Mutations in a minibinder directed at an Ltp-like helix-turn-helix protein

Target, a putative host cell surface-exposed lipoprotein from Pseudomonadota containing an Ltp-like HTH region: MKIERTIRGSLIVATLLVASCGVESSASSGPREPAVSSEQVAAVDEEPRLTGPQRNAVRSARQYLSMTGFSRDGLIQQLSSSAGDGYEIADATAAVDSLDVDWNENAAKSAEQYLSISGFSCNGLVEQLSSSAGDNYTESQARYGAQKAGACS

Starting minibinder, 89 residues: MSPREFVKELVRELREEGYDLELVELFGGKYILVAKSSEDAEKISRAVREKIESLLERMESDKGLSVSFGANVEEKQILILARNEPESE

Co-folded model of the target and the binder:
Amino acid sequence: MKIERTIRGSLIVATLLVASCGVESSASSGPREPAVSSEQVAAVDEEPRLTGPQRNAVRSARQYLSMTGFSRDGLIQQLSSSAGDGYEIADATAAVDSLDVDWNENAAKSAEQYLSISGFSCNGLVEQLSSSAGDNYTESQARYGAQKAGACS
Amino acid sequence: MSPREFVKELVRELREEGYDLELVELFGGKYILVAKSSEDAEKISRAVREKIESLLERMESDKGLSVSFGANVEEKQILILARNEPESE
Repeated sequence: MKIERTIRGSLIVATLLVASCGVESSASSGPREPAVSSEQVAAVDEEPRLTGPQRNAVRSARQYLSMTGFSRDGLIQQLSSSAGDGYEIADATAAVDSLDVDWNENAAKSAEQYLSISGFSCNGLVEQLSSSAGDNYTESQARYGAQKAGACS
Repeated sequence: MSPREFVKELVRELREEGYDLELVELFGGKYILVAKSSEDAEKISRAVREKIESLLERMESDKGLSVSFGANVEEKQILILARNEPESE
């Protein structure tokens, strides 16, 4: 997936440290094992109302979504499959629904990834996206994604 | 030969040659190889390209096994789509 060509997401990470912070308090004693502490302040946690297993499932779902697009049902199946992560279906469902994902945009991401690695006709891409053996999007989501990615006129 | 068996053999050969990668099996015939670094992802991607044709020959796919792949070096990932092509019946 050569993303919009490269220049993209590599640098945003590097700027987080530039904010020359002001001076700090002077702790006058004690050991100084400073830098190794990760001070990543904002752990971007999910909603606090989730249970521990559901929060773990959210982290897993986010990892999958960062790799490729998923349909709602496909992501739940990915998380709850015994060959996958093995979350209970109820926990996987709660986790996926907590993310407020735009499934049409996920279908577009999936379509773009397929087109970046192989050729597809419009109907072939819609079938790959909507088939239960494929990505299991609804047909309208699959058509949205294939059209947005440019496979259909 | 199943698409899953093909991908597992590809990964086995890559690991035997010393590539350090993780295989993530995804639903829908998709697989992601996760590398430790962008440099490793480039090396693995080239190795995958070199191995796919020879591996297809050795594993005697008498059905049209289709394998496509692309690398996302920034994400340290190689996406593989492996599936049987439908045949006229």

The target site included helix residues Tyr64, Met67, Gly74, Gln77, Gln78, Tyr114, Ile117 and Gln128, and loop residues Phe70, Gly134 and Asp135. The binder met it with four strands, burying mostly nonpolar side chains and forming hydrogen bonds from its first strand's backbone to target Gln78. All structures and binding effects described here were computed, and none was measured. Each variant was compared with its parent, the best design up to that point.

Gly28Ser with Glu74Asp left predicted binding essentially unchanged. In the binder loop after the first strand, Gly28 had only grazed the target, whereas serine rested against target Gly134 in a shifted pose. Binder position 74, also in a loop, made no steady contact with either side chain. The starting design remained the parent.

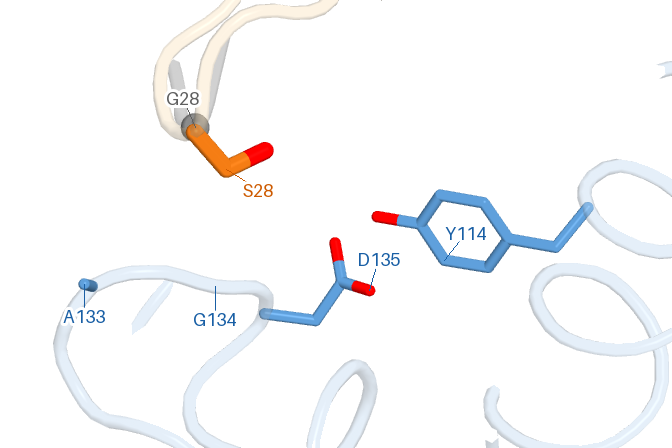
Gly28Ser near target Tyr114, Ala133, Gly134 and Asp135, with the old binder overlaid on the new pose; in close-ups, old side chains are gray, new ones orange and target residues blue. The close-ups each come from a single predicted structure, whose polar contacts are dashed; the text goes by what most predictions agree on, which may be fewer bonds.

Phe27Ala, Lys30Pro and Gln77Ile together greatly reduced predicted binding, and no reliable pose was obtained. Phe27, on the first strand, had lain against target Gly74, Gln77, Gln78 and Asp135. Lys30, on the second, had touched target Tyr114 and formed a salt bridge with Asp135, while binder Gln77, on the fourth, had met target Met67. Losing the ring, losing the charge or placing proline in a strand could each have contributed.

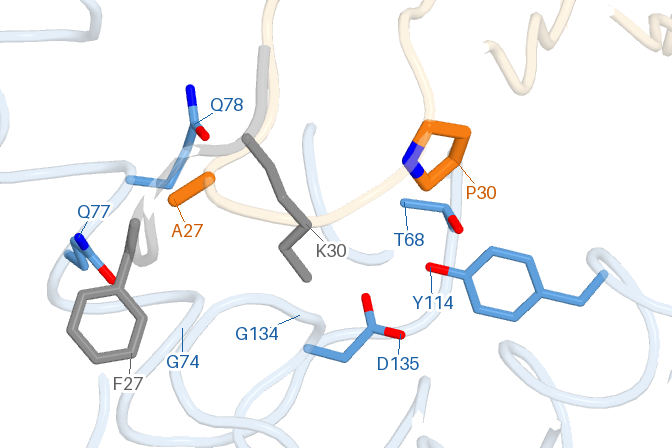
Phe27Ala and Lys30Pro with target Gly74, Gln77, Gln78, Tyr114 and Asp135.

The variant carrying Gly70Glu and Gln77Asn ranked lower. Gly70, on the third strand, had brushed target Ile117, but glutamate found no steady partner. Asparagine, one carbon shorter than glutamine, scarcely reached target Met67. The pose shifted and binder Arg83 lost its hydrogen bond to target Gln128, so the cost may have extended beyond the mutated positions.

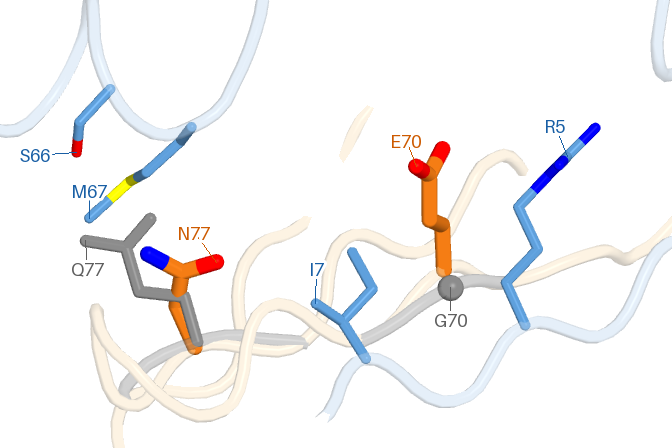
Gly70Glu and Gln77Asn near target Arg5, Ile7, Ser66 and Met67, with the old binder overlaid on the new pose.

Combining Leu26Lys with Phe27Gln sharply reduced predicted binding and left the pose uncertain. Leu26 had packed against target Tyr64 and Phe70, next to the surface covered by Phe27. Replacing both hydrophobic side chains with charged or polar ones probably made this part of the first strand costly to bury.

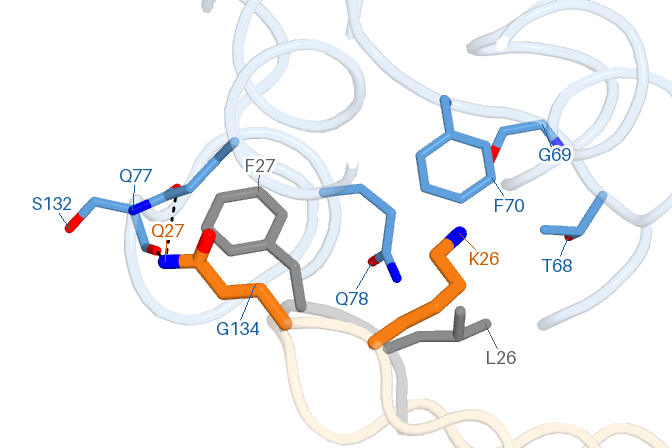
Leu26Lys and Phe27Gln with target Thr68, Gly69, Phe70, Gln77 and Gln78.

Predicted binding was reduced by Gly28Tyr, Ile32Tyr and Leu79Tyr in combination. Tyr28 hydrogen-bonded to target Gln77 and touched Gly134. Tyr32, on the second strand, kept the isoleucine's contact with target Met67 and added hydrogen bonds to Thr68 and Gln113. Tyr79, on the fourth, reached target Gln113 as well as Ile117. These added contacts did not explain the result, although accommodating three bulky rings in a shifted pose may have carried a cost.

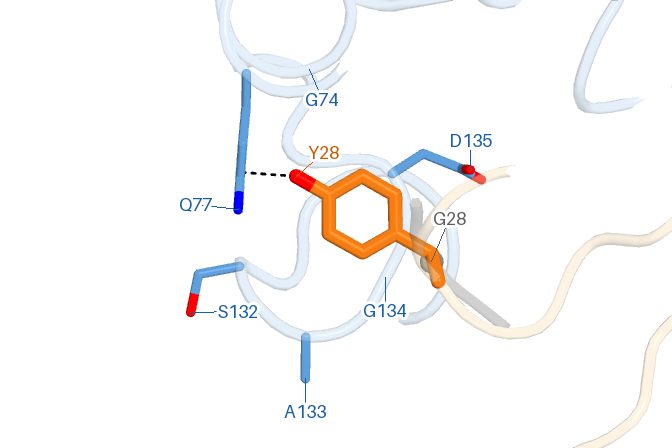
Gly28Tyr with target Gly74, Gln77, Ala133, Gly134 and Asp135.

Gly70Asn with Leu81Gln ranked below the parent and gave no dependable pose. Leu81, on the fourth strand, had rested against the ring of target Tyr114, where a polar amide would plausibly be less suitable. Asparagine also added bulk where Gly70 had approached target Ile117, and the two effects could not be separated.

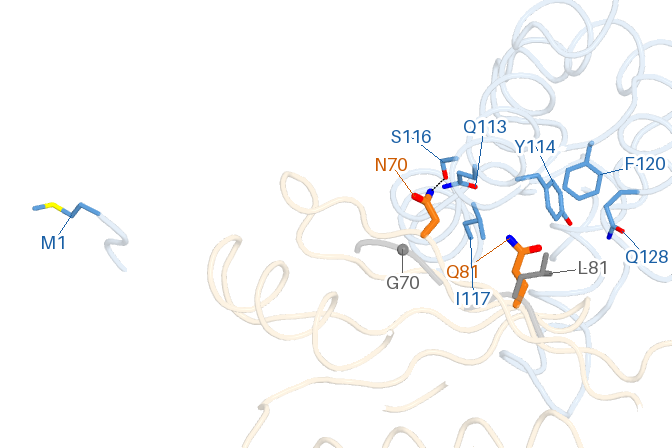
Gly70Asn and Leu81Gln with target Gln113, Tyr114, Ile117, Phe120 and Gln128.

Lys30Glu and Asn72Asp together reduced predicted binding. Glu30 still touched target Tyr114 and gained a hydrogen bond to it, but the salt bridge with target Asp135 gave way to two negative charges in close proximity. Since position 72, on the third strand, had no steady contact before or after, the charge reversal was the likelier cause.

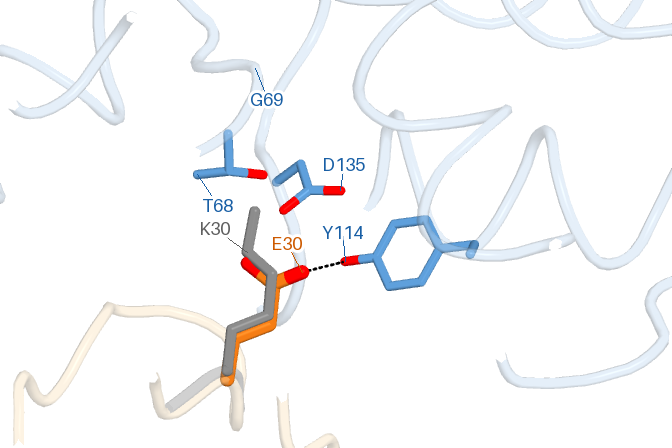
Lys30Glu with target Thr68, Gly69, Tyr114 and Asp135.

With Ser68His and Leu79Phe, predicted binding was improved. Both positions, on the third and fourth strands respectively, had already contacted target Ile117. After a shift in pose, histidine also reached target Ser118, and phenylalanine spread across target Gln113, Tyr114 and Ile117. The rings appeared to cover this helix more fully, although neither was tested alone. This variant became the parent.

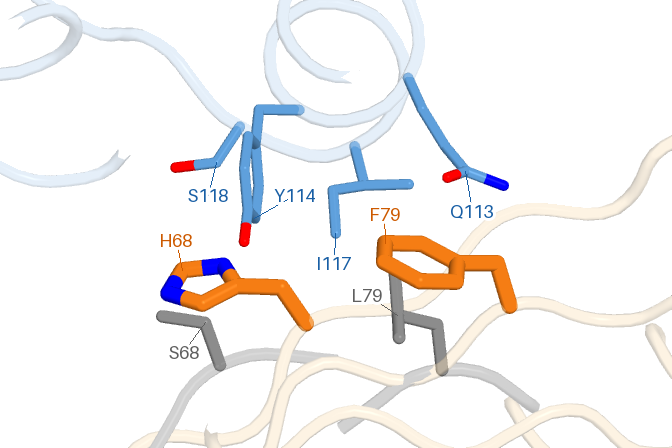
Ser68His and Leu79Phe with target Gln113, Tyr114, Ile117 and Ser118.

The Phe27Gln and Lys30Phe variant ranked far lower, with no trustworthy pose. In the new parent, Phe27 had packed against target Gln77, its backbone bonded to Gln78, and Lys30 had paired with target Asp135. Glutamine offered less nonpolar surface and phenylalanine no charge. Phe27Gln had now accompanied two large losses, each time alongside another interface mutation.

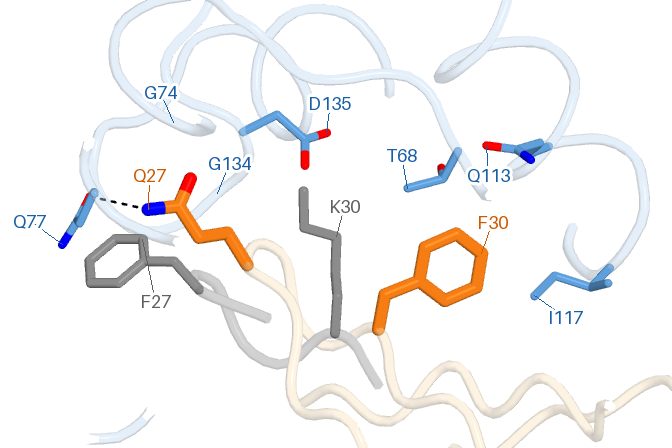
Phe27Gln and Lys30Phe with target Thr68, Gly74, Gln77, Gly134 and Asp135.

Phe27Ile with Gly64Glu ranked higher. Isoleucine preserved the backbone hydrogen bond to target Gln78 and packed against Gly74, Gln77 and Gln78, while the shifted pose returned binder Lys30 to target Tyr114. Position 64, in a binder loop, stayed clear of the target, suggesting that the gain came mainly from isoleucine, whose branching near the backbone suits a strand. Both mutations were carried forward.

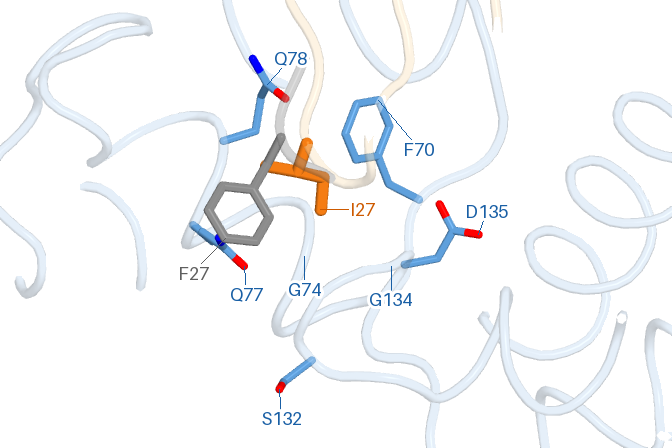
Phe27Ile with target Phe70, Gly74, Gln77, Gln78 and Asp135.

Gly28Ala, Val34Leu and Gln77Met together improved predicted binding. Ala28 rested on target Gly134, replacing a backbone hydrogen bond that Gly28 made to target Gln128 in this parent. Leu34, on the second strand, reached target Met67, which valine had not steadily touched, and Met77 packed against it where glutamine now made only glancing contact. Better enclosure of that methionine was a plausible explanation, especially as serine at 28 had met Gly134 without evident benefit. The parent acquired all three mutations.

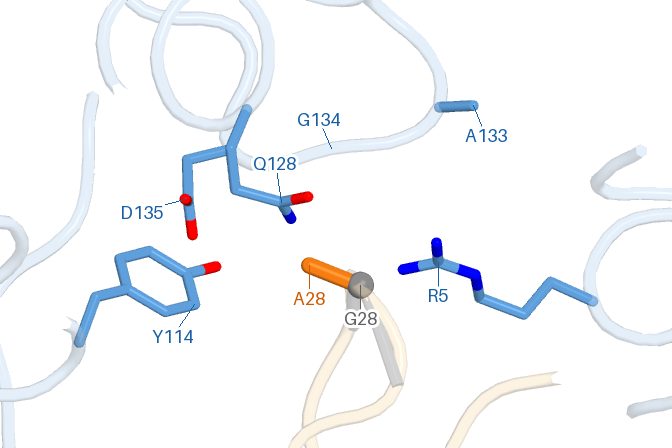
Gly28Ala near target Tyr114, Gln128, Ala133, Gly134 and Asp135, with the old binder overlaid on the new pose.

Introducing Glu22Tyr and Ile27Leu reduced predicted binding. Position 22, on the first strand, had no steady target contact in either form. Leucine retained the backbone hydrogen bond and the packing against target Gln77 and Gln78, but lost target Phe70 and Gly74, both of which Ile27 reached in this parent. Because the two residues are isomers, shape appeared to matter here in addition to hydrophobicity.

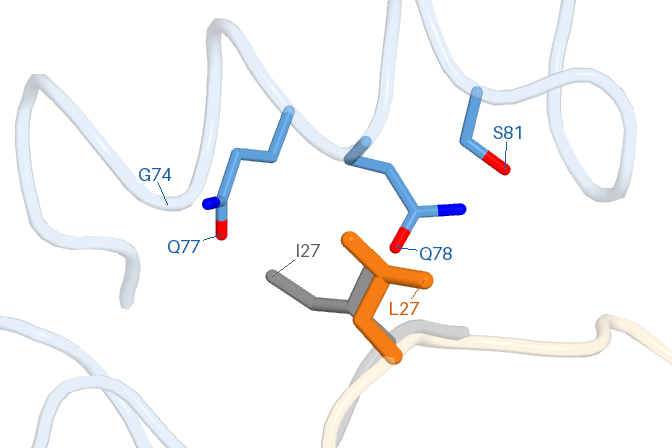
Ile27Leu near target Gly74, Gln77, Gln78 and Ser81, with the old binder overlaid on the new pose.

His68Ile with Arg83Ile ranked much lower. The binder adopted a different pose, in which Ile68 touched target Arg8 and Ile117 but no longer Ser118. On the fourth strand, Ile83 could not reproduce the arginine's hydrogen bond to target Gln128 and lost steady contact altogether. The two polar residues may have helped to fix the binder's orientation.

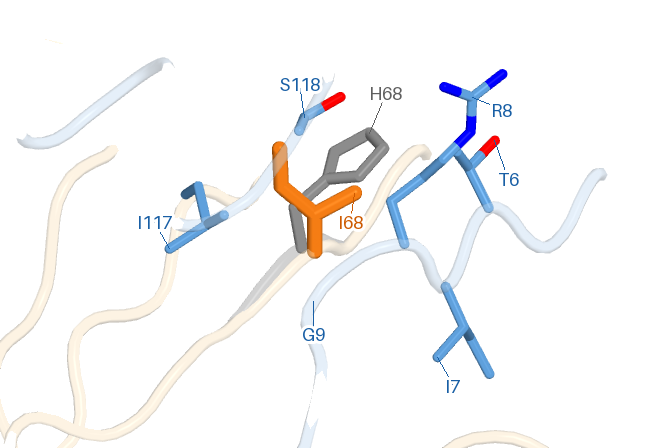
His68Ile near target Ile7, Arg8, Ile117 and Ser118, with the old binder overlaid on the new pose.

Predicted binding was greatly reduced by the combination of Ser2Tyr, Gly70Phe and Leu81Phe. Tyr2, in the binder's N-terminal loop, stayed away from the target, and Phe81 contacted target Tyr114 and Ile117 as leucine had. Phe70 pressed against target Thr15, Leu17, Gln113 and Ile117. The shifted binder gained some contacts elsewhere, but its Val24 and Leu34 left target Met67, and His68 left target Ser118. The added bulk may have displaced the sheet.

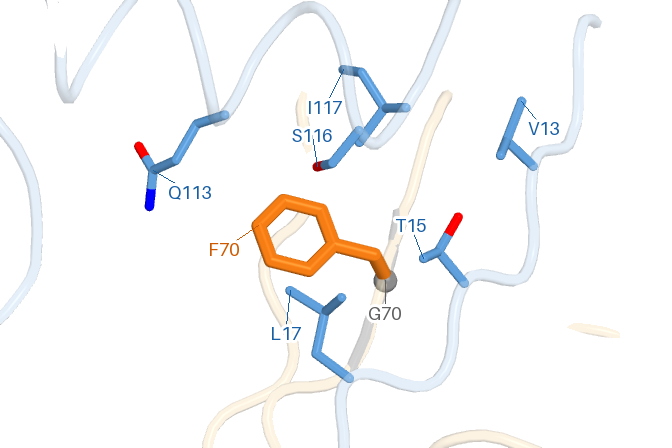
Gly70Phe near target Thr15, Leu17, Gln113 and Ile117, with the old binder overlaid on the new pose.

The variant with Lys8Val and Ile27Arg ranked lower. Position 8, in the binder's first helix, made no steady contact before or after. Arg27 kept the contacts with target Gly74, Gln77 and Gln78 and added hydrogen bonds to the backbone of Ser132 and Gly134, but lost Phe70. The shifted pose also brought binder Glu85 near target Glu4. The new bonds apparently did not offset that repulsion and the cost of partly burying a charge.

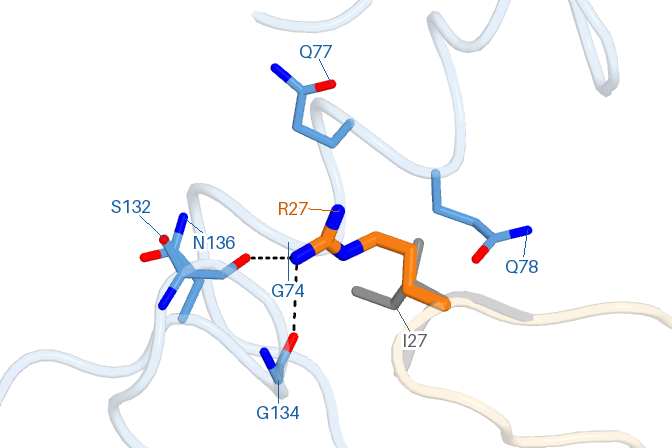
Ile27Arg near target Gly74, Gln77, Gln78, Ser132 and Gly134, with the old binder overlaid on the new pose.

The best design overall carried Phe27Ile, Gly28Ala, Val34Leu, Gly64Glu, Ser68His, Gln77Met and Leu79Phe. It ranked far higher than the starting design, and its interface was predicted with confidence.

Final minibinder: MSPREFVKELVRELREEGYDLELVELIAGKYILLAKSSEDAEKISRAVREKIESLLERMESDKELSVHFGANVEEKMIFILARNEPESE

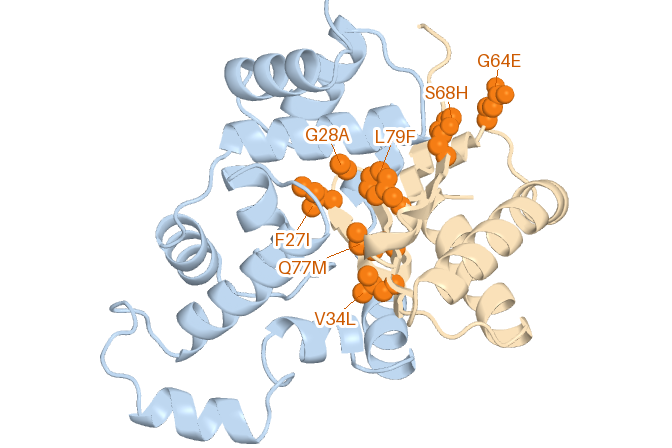
The final complex, with the target pale blue, the binder pale orange and side chains that differ from the start shown as orange spheres.

Although every variant combined mutations, the predictions overall favored nonpolar coverage of three target regions. Target Met67 was best surrounded by aliphatic or methionine side chains, supplied by binder Val24, Ile32, Leu34 and Met77. The surface formed by target Tyr64, Phe70, Gly74, Gln77 and Gln78 suited binder Leu26 and the branched Ile27, with the backbone of binder residues 25 and 27 bonded to Gln78. The target helix bearing Tyr114 and Ile117 suited the rings of binder His68 and Phe79 alongside Leu81. Around these regions, the predictions favored a positive charge at binder position 30 facing target Asp135, a hydrogen-bonding arginine at 83 facing target Gln128, and small residues at 28 and 70. They disfavored variants with polar or charged side chains at binder positions 26, 27 or 81, leucine at 27, an acid near target Asp135, or a replacement for Gly70. Extra hydrogen bonds or aromatic bulk alone did not ensure better predicted binding.